The target is a CBS domain-containing protein from Gammaproteobacteria.

Target sequence: MLVSNYMTQSPVTIREDADYGTASDIMQTKNLHHLPVVDSAGEVIGILTRRDLQLAAQHFMEAPVEVSDVMHTPVMTATPDMNLVKAAEVMMENRIGCLPVLADDKQVIGMVTETDLFRALIDALDK

Starting nanobody, numbered sequentially along the chain: EVQLVESGGGVVQPGGSLRLSCVASRIIVSDRAMAWYRQTPGNQRDWLATIRRNGRLGYADSVKGRFTVSRDNAKNTVYLQMNSLRPEDTALYYCRDIRDGYWGQGTLVTVSS

Computed backbone of the complex, before any changes:
Amino acid sequence: MLVSNYMTQSPVTIREDADYGTASDIMQTKNLHHLPVVDSAGEVIGILTRRDLQLAAQHFMEAPVEVSDVMHTPVMTATPDMNLVKAAEVMMENRIGCLPVLADDKQVIGMVTETDLFRALIDALDK
Amino acid sequence: EVQLVESGGGVVQPGGSLRLSCVASRIIVSDRAMAWYRQTPGNQRDWLATIRRNGRLGYADSVKGRFTVSRDNAKNTVYLQMNSLRPEDTALYYCRDIRDGYWGQGTLVTVSS
């Protein structure tokens, strides 16, 4: 089983300087729990979760908050050819719920999440 | 556990300057946004300044041009340089980790004749 077999292709991303409202709207309207965060060159520099936005709401009252203020960094990533078991180990060992998937040129081409791992588990057990 | 320790507060005359320091432990100040706030008795904490991971700075209108936020990554320390101080700047000053919401215990600044 490879990461490329279970990953979400062409994931929605967000810029590091996007504001809280933009990030919240994207996650809510697209029903997303994770967003890869990119810089102006399109390179992944972090991950933003729905939990991060919930926590920011508790702190937001005073300061202008951008995605980069609340995102997780450094970001761990995967490759499409990575063994899915290895990706699961990385997620478990680092206590993270997703990995952006990068092409050889560092372009974000996918996202693998715990839901994708559960889908793979179901496939393996249904045999 | 995470600690933020502010220092550098004191008594200063109007028009004077102070430099506040915030030393962090168990977090790295350069990999997240760090901010300064102040509070007077009976009031909410007011945001003053932010230094972001990539060095971008933000300031509240009330302090823009007078206050400067900076950091020293080698010392894991954030600074607030306060110039042209006014009596209304008298407050308890706090450092904050925006990402996880940690607060320091504060350092008192008093601006009076």

All structures and binding effects described here are computed, and none has been measured.

The first trial makes I98K+D100S in the binder's CDR3, where I98 grazes target H59 and D69 and D100 grazes H59. The variant is predicted to bind worse than the starting design. K98 forms a salt bridge with target D69 and a hydrogen bond to the P64 backbone, while S100 has no steady contact. Binder R53 and R99 gain polar contacts, but framework W47 loses its packing against target E62, which may offset them.

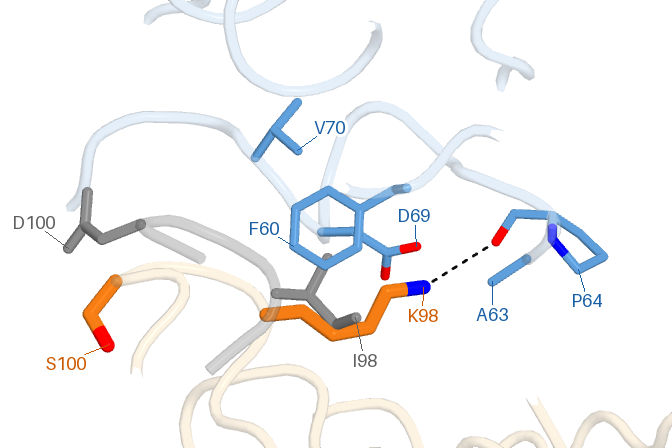
I98K+D100S near target P64 and D69, with old side chains gray, new ones orange and target residues blue. Each close-up shows one of several predicted models, with close polar atoms joined by dashes; a bond that most other predictions lack is treated as absent in the text.

Trial 2 applies R52H+D100Q to the starting design. Binder R52, in CDR2, forms salt bridges with target E66 and D69 and a hydrogen bond to the P64 backbone; D100 only brushes H59. The result is a poorer predicted binder. H52 lies against E66 and hydrogen-bonds to D69, but the salt bridges are gone and Q100 holds nothing. A short, mostly neutral histidine probably suits this acidic patch less than arginine does.

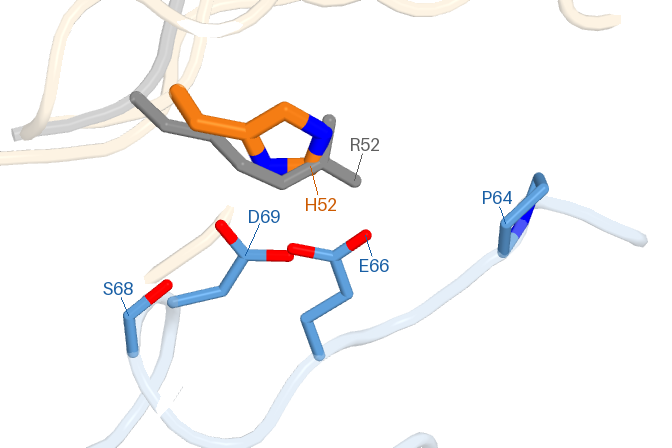
R52H beside target P64, E66 and D69.

Trial 3, R52F+R99K, replaces the same arginine along with R99 in CDR3, which rests against target V70 and hydrogen-bonds to H72 and the M71 backbone. This variant is expected to be a much weaker binder. It cannot be placed reliably on the target, plausibly because phenylalanine offers the acidic residues neither charge nor hydrogen bonds.

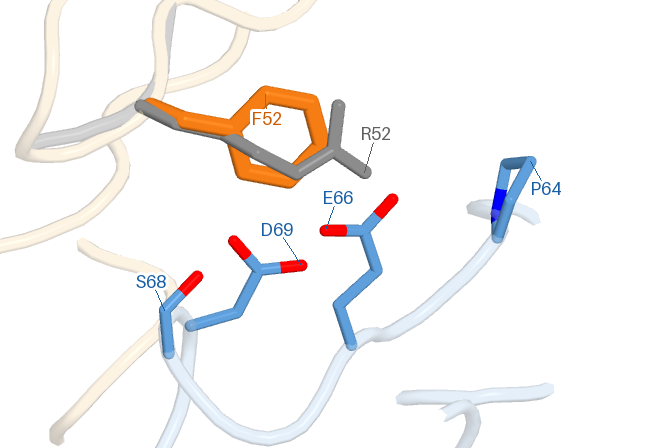
R52F near target E66 and D69, with the variant laid onto the earlier design's pose.

Trial 4 pairs the same CDR3 substitution with one in CDR1, giving D31L+R99K. Binder D31 makes only glancing contact with target T73. The variant is predicted to bind better and becomes the best design so far. K99 keeps the contacts with target V70 and M71 but not H72, and L31 has no steady partner. The contacts do not explain the gain, though removing an aspartate near an acidic surface may help. The tolerance of K99 points to R52F as the main problem in trial 3.

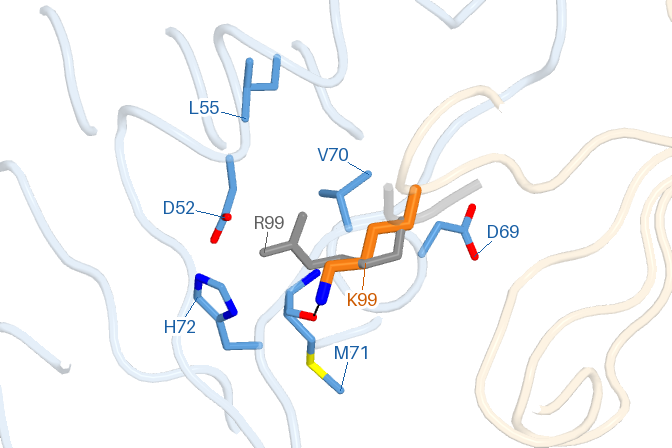
R99K among target D52, V70, M71 and H72.

Trial 5 adds A33G+R53S. Binder A33 sits against target D69, and R53 against M71. The design is expected to be a stronger binder, and both substitutions are kept. G33 makes a backbone-to-backbone hydrogen bond with target D69, and S53 bonds to the S68 backbone. Binder L31 now settles against target T73 and P74, and binder N54 against E16. The smaller residues probably let the loops approach more closely, although their separate effects are unknown.

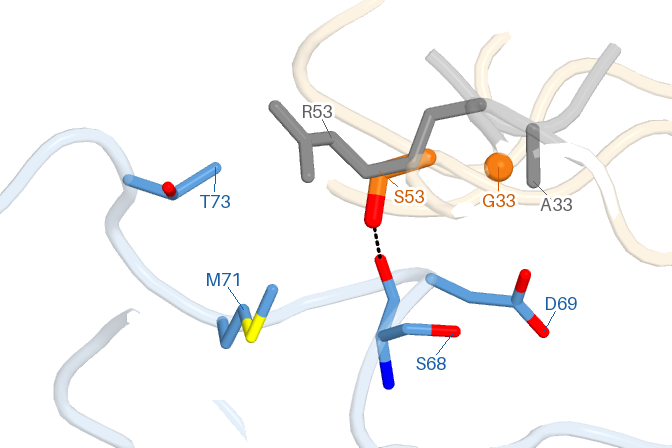
A33G+R53S near target S68, D69, M71 and T73.

In trial 6, L31G+K99V replaces the leucine lying on target T73 and P74 and the lysine that, in the best design so far, forms a salt bridge with target D52 and both contacts and hydrogen-bonds to V70. The variant is predicted to bind far worse. Its placement is uncertain, and the loss of either nonpolar bulk or a long, charged side chain could be responsible.

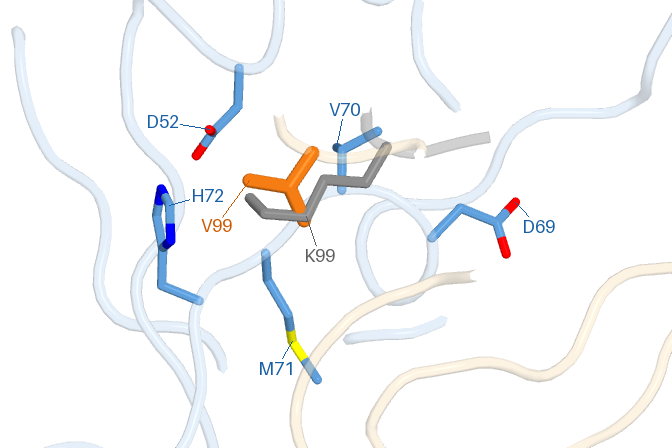
K99V near target D52, V70 and M71.

Trial 7 makes L57T+R96Q. Binder L57, in CDR2, has no steady target contact, while R96, in CDR3, lies against target H59 and hydrogen-bonds to its backbone. The result is a better predicted binder and becomes the best design so far, on which the following trials build. T57 also lacks a partner, Q96 only skims H59, and binder Y37 loses a hydrogen bond to the target M61 backbone. These changes do not account for the improvement.

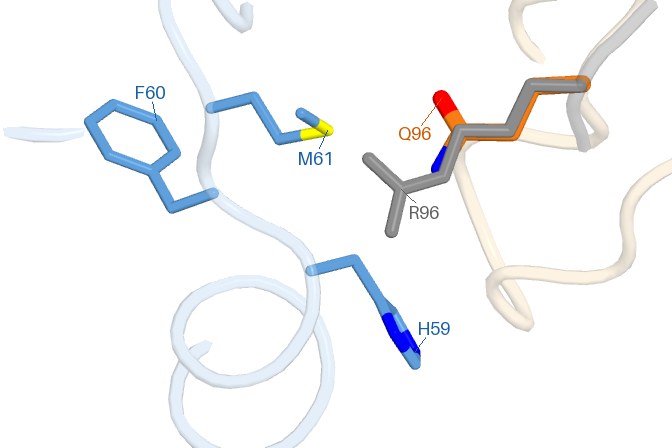
R96Q beside target H59, F60 and M61.

Trial 8, R52L+S53R, alters the binder arginine paired with target E66 and D69 and the serine bonded to the S68 backbone. The variant is expected to be a far weaker binder. No dependable binding arrangement emerges. Leucine cannot make the salt bridges, and an arginine one position along apparently does not compensate.

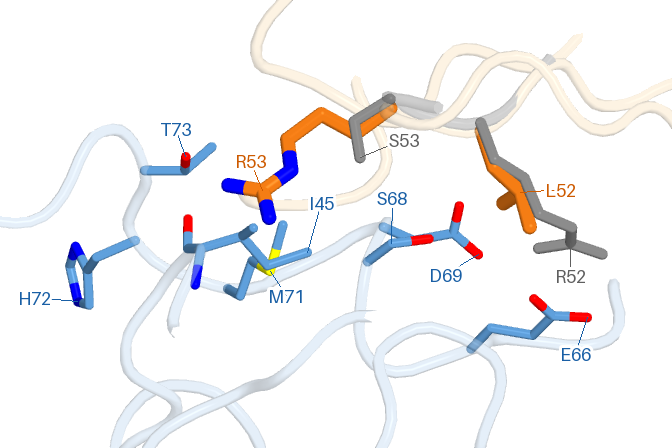
R52L+S53R near target E66, S68 and D69, with the variant laid onto the earlier design's pose.

Trial 9 combines L31I+R52H, at the binder's contacts with target T73 and P74 and with E66 and D69, respectively. It is predicted to bind much worse. I31 merely brushes target S68 and T73, H52 hydrogen-bonds to D69 without forming salt bridges, and binder N54 loses a hydrogen bond to target E16. Both the lost charge and the altered packing probably matter.

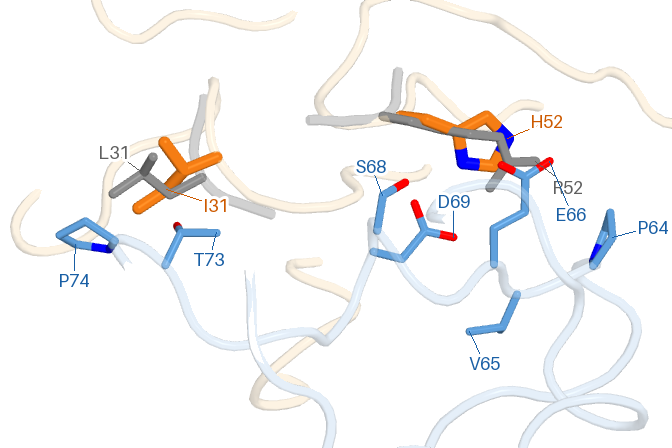
L31I+R52H near target E66, D69, T73 and P74.

Trial 10 makes G33Q+R56Q. Binder G33 bonds to the backbone of target D69, and R56, in CDR2, forms a salt bridge with E66. This is a much poorer predicted binder. The model finds no convincing position for it. Glutamine may be too large at position 33, and it removes the charge at 56.

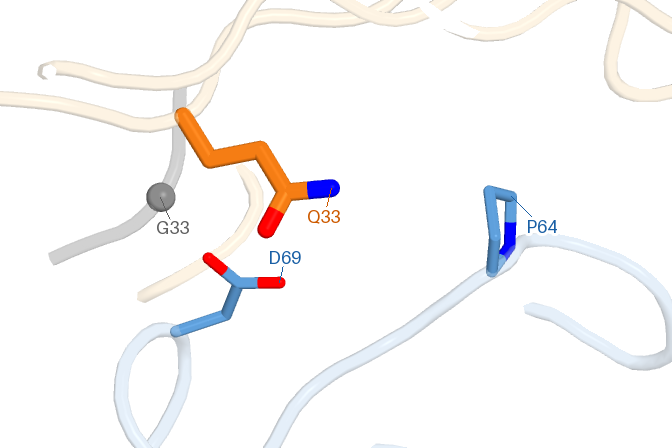
G33Q beside target P64 and D69.

In trial 11, L31I+N54D changes the leucine on target T73 and P74 and the asparagine that lies against and hydrogen-bonds to target E16. The variant is expected to be a much weaker binder. Neither new residue holds a steady contact. Binder R52 gains a bond to the target P64 backbone but no longer packs against D69, and the G33–D69 bond and W47–E62 packing disappear. Repulsion between D54 and target E16 may add to a poor isoleucine fit.

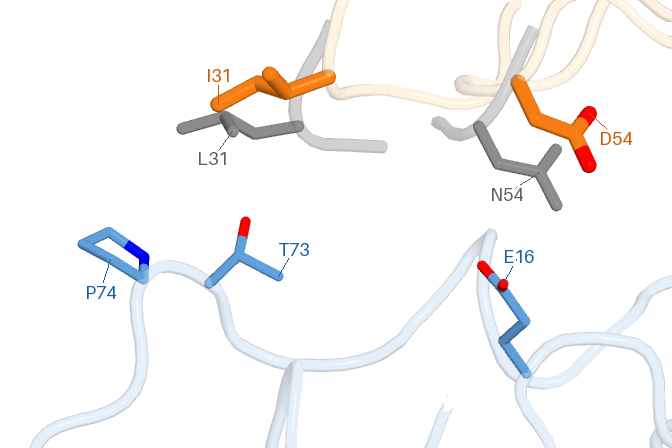
L31I+N54D near target E16, T73 and P74.

Trial 12, G33F+K99S, replaces the glycine bonded to target D69 and the lysine that engages target D52 and V70. The design is predicted to bind far worse. Its position on the target is unresolved. Phenylalanine likely crowds the close backbone approach, while serine lacks lysine's reach and charge.

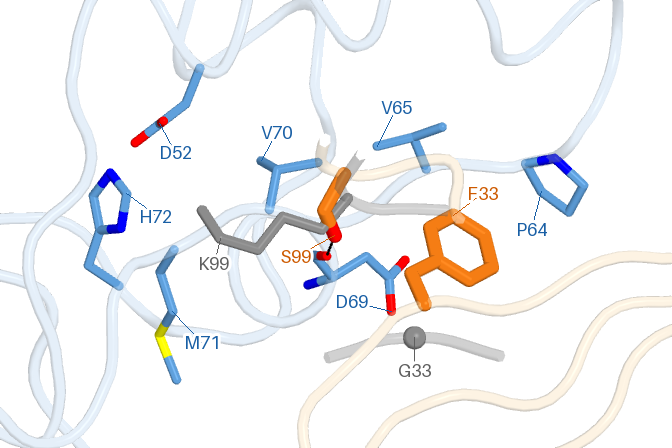
G33F+K99S near target D52, D69 and V70.

Trial 13 makes L31S+R32Y in CDR1, where L31 covers target T73 and P74 and R32 lightly touches S68 and D69. The outcome is a far poorer predicted binder. S31 and Y32 make only marginal contacts, and binder N54 no longer rests against target E16. Serine is probably too small and polar to stand in for leucine, and losing a positive charge near D69 may contribute.

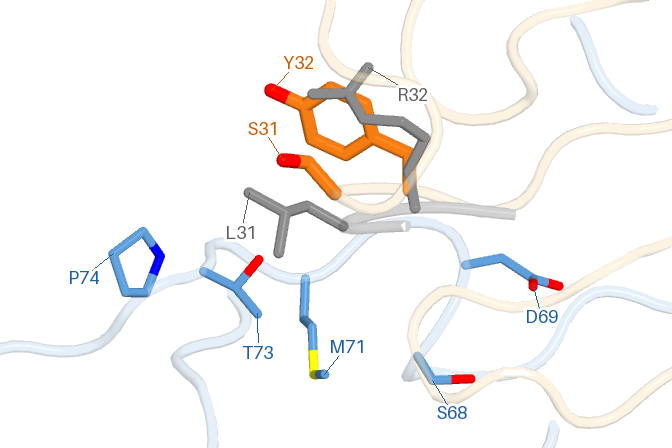
L31S+R32Y near target S68, D69, T73 and P74.

Trial 14, L31I+S53A, changes the same leucine and the serine bonded to the target S68 backbone. The variant is predicted to bind much worse. I31 only grazes target S68 and T73, A53 has no hydroxyl to bond with S68, and the hydrogen bond from binder N54 to target E16 is lost. Isoleucine misses P74 in every variant that carries it, suggesting that branching close to the backbone gives the wrong shape here.

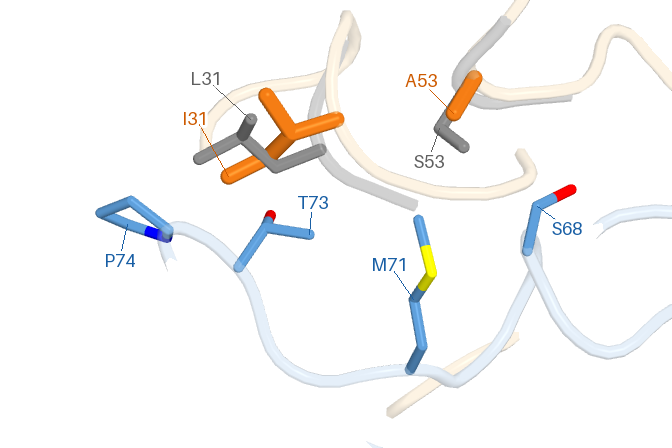
L31I+S53A near target S68, T73 and P74.

Trial 15 makes R32K+D100R. Binder R32 brushes target S68 and D69, and in the best design so far the backbone of D100 hydrogen-bonds to target H59. The design is expected to be a far weaker binder. K32 gains a hydrogen bond to target T73, but R100 only skims H59, and both the L31 packing and the G33–D69 bond vanish. CDR1 appears to shift, giving up more than it gains.

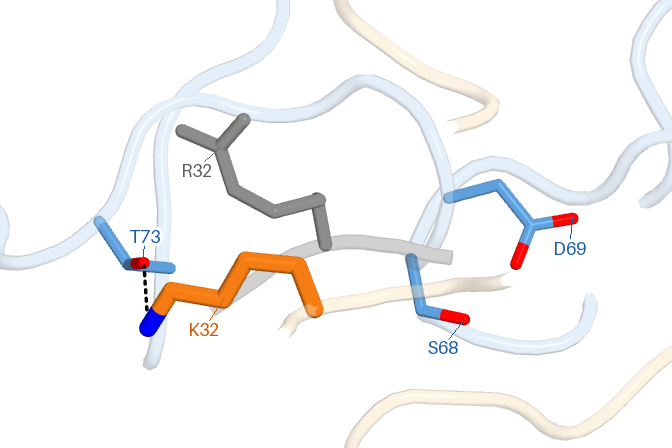
R32K near target S68, D69 and T73.

Trial 16, G33S+R52L, changes the binder glycine bonded to the target D69 backbone and the arginine paired with E66 and D69. It is a much poorer predicted binder. No reliable complex is obtained. As in the other variants lacking R52, the loss of its salt bridges is a likely cause, so the effect of serine alone is unknown.

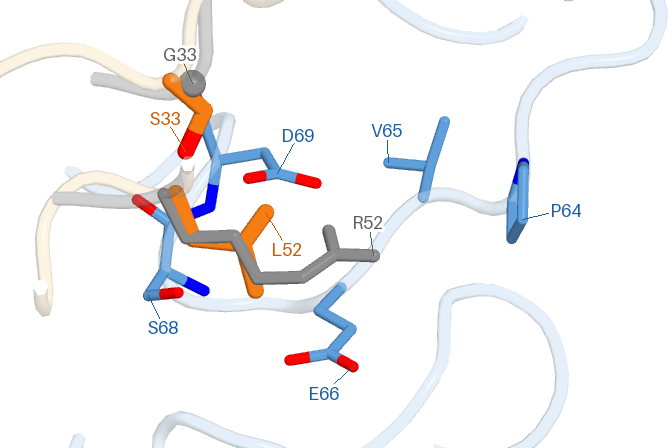
G33S+R52L near target E66 and D69, with the variant laid onto the earlier design's pose.

The best design overall comes from trial 7 and carries D31L+A33G+R53S+L57T+R96Q+R99K. It is predicted to bind far better than the starting nanobody, and its interface is modelled with confidence.

Final sequence: EVQLVESGGGVVQPGGSLRLSCVASRIIVSLRGMAWYRQTPGNQRDWLATIRSNGRTGYADSVKGRFTVSRDNAKNTVYLQMNSLRPEDTALYYCQDIKDGYWGQGTLVTVSS

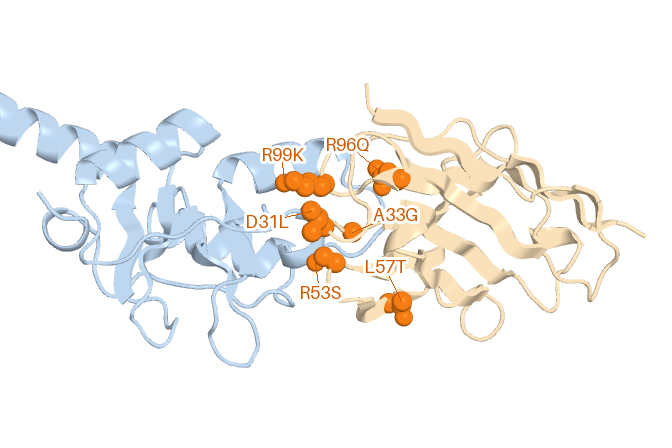
The final complex, with the target pale blue, the binder pale orange and side chains that differ from the start as orange spheres.

Against this target, the predictions favor long, positively charged side chains facing the acidic residues: binder R52 for target E66 and D69, R56 for E66, and K99 for D52. They also favor a close fit along target residues 68–74, with glycine at binder position 33, serine at 53 and leucine at 31. A neutral hydrogen-bonding N54 suits target E16. Binder Y37, W47, I98 and W103 provide nonpolar packing around target M61–V65, and the D100 backbone bonds to H59.

The predictions disfavor uncharged residues at binder positions 52 and 99, bulk at 33, isoleucine or small residues at 31, and an acid at 54. They also count against new polar contacts that come at the cost of existing packing. Because every trial changes two residues, these preferences are inferences, best supported at positions 31 and 52, where several replacements point the same way.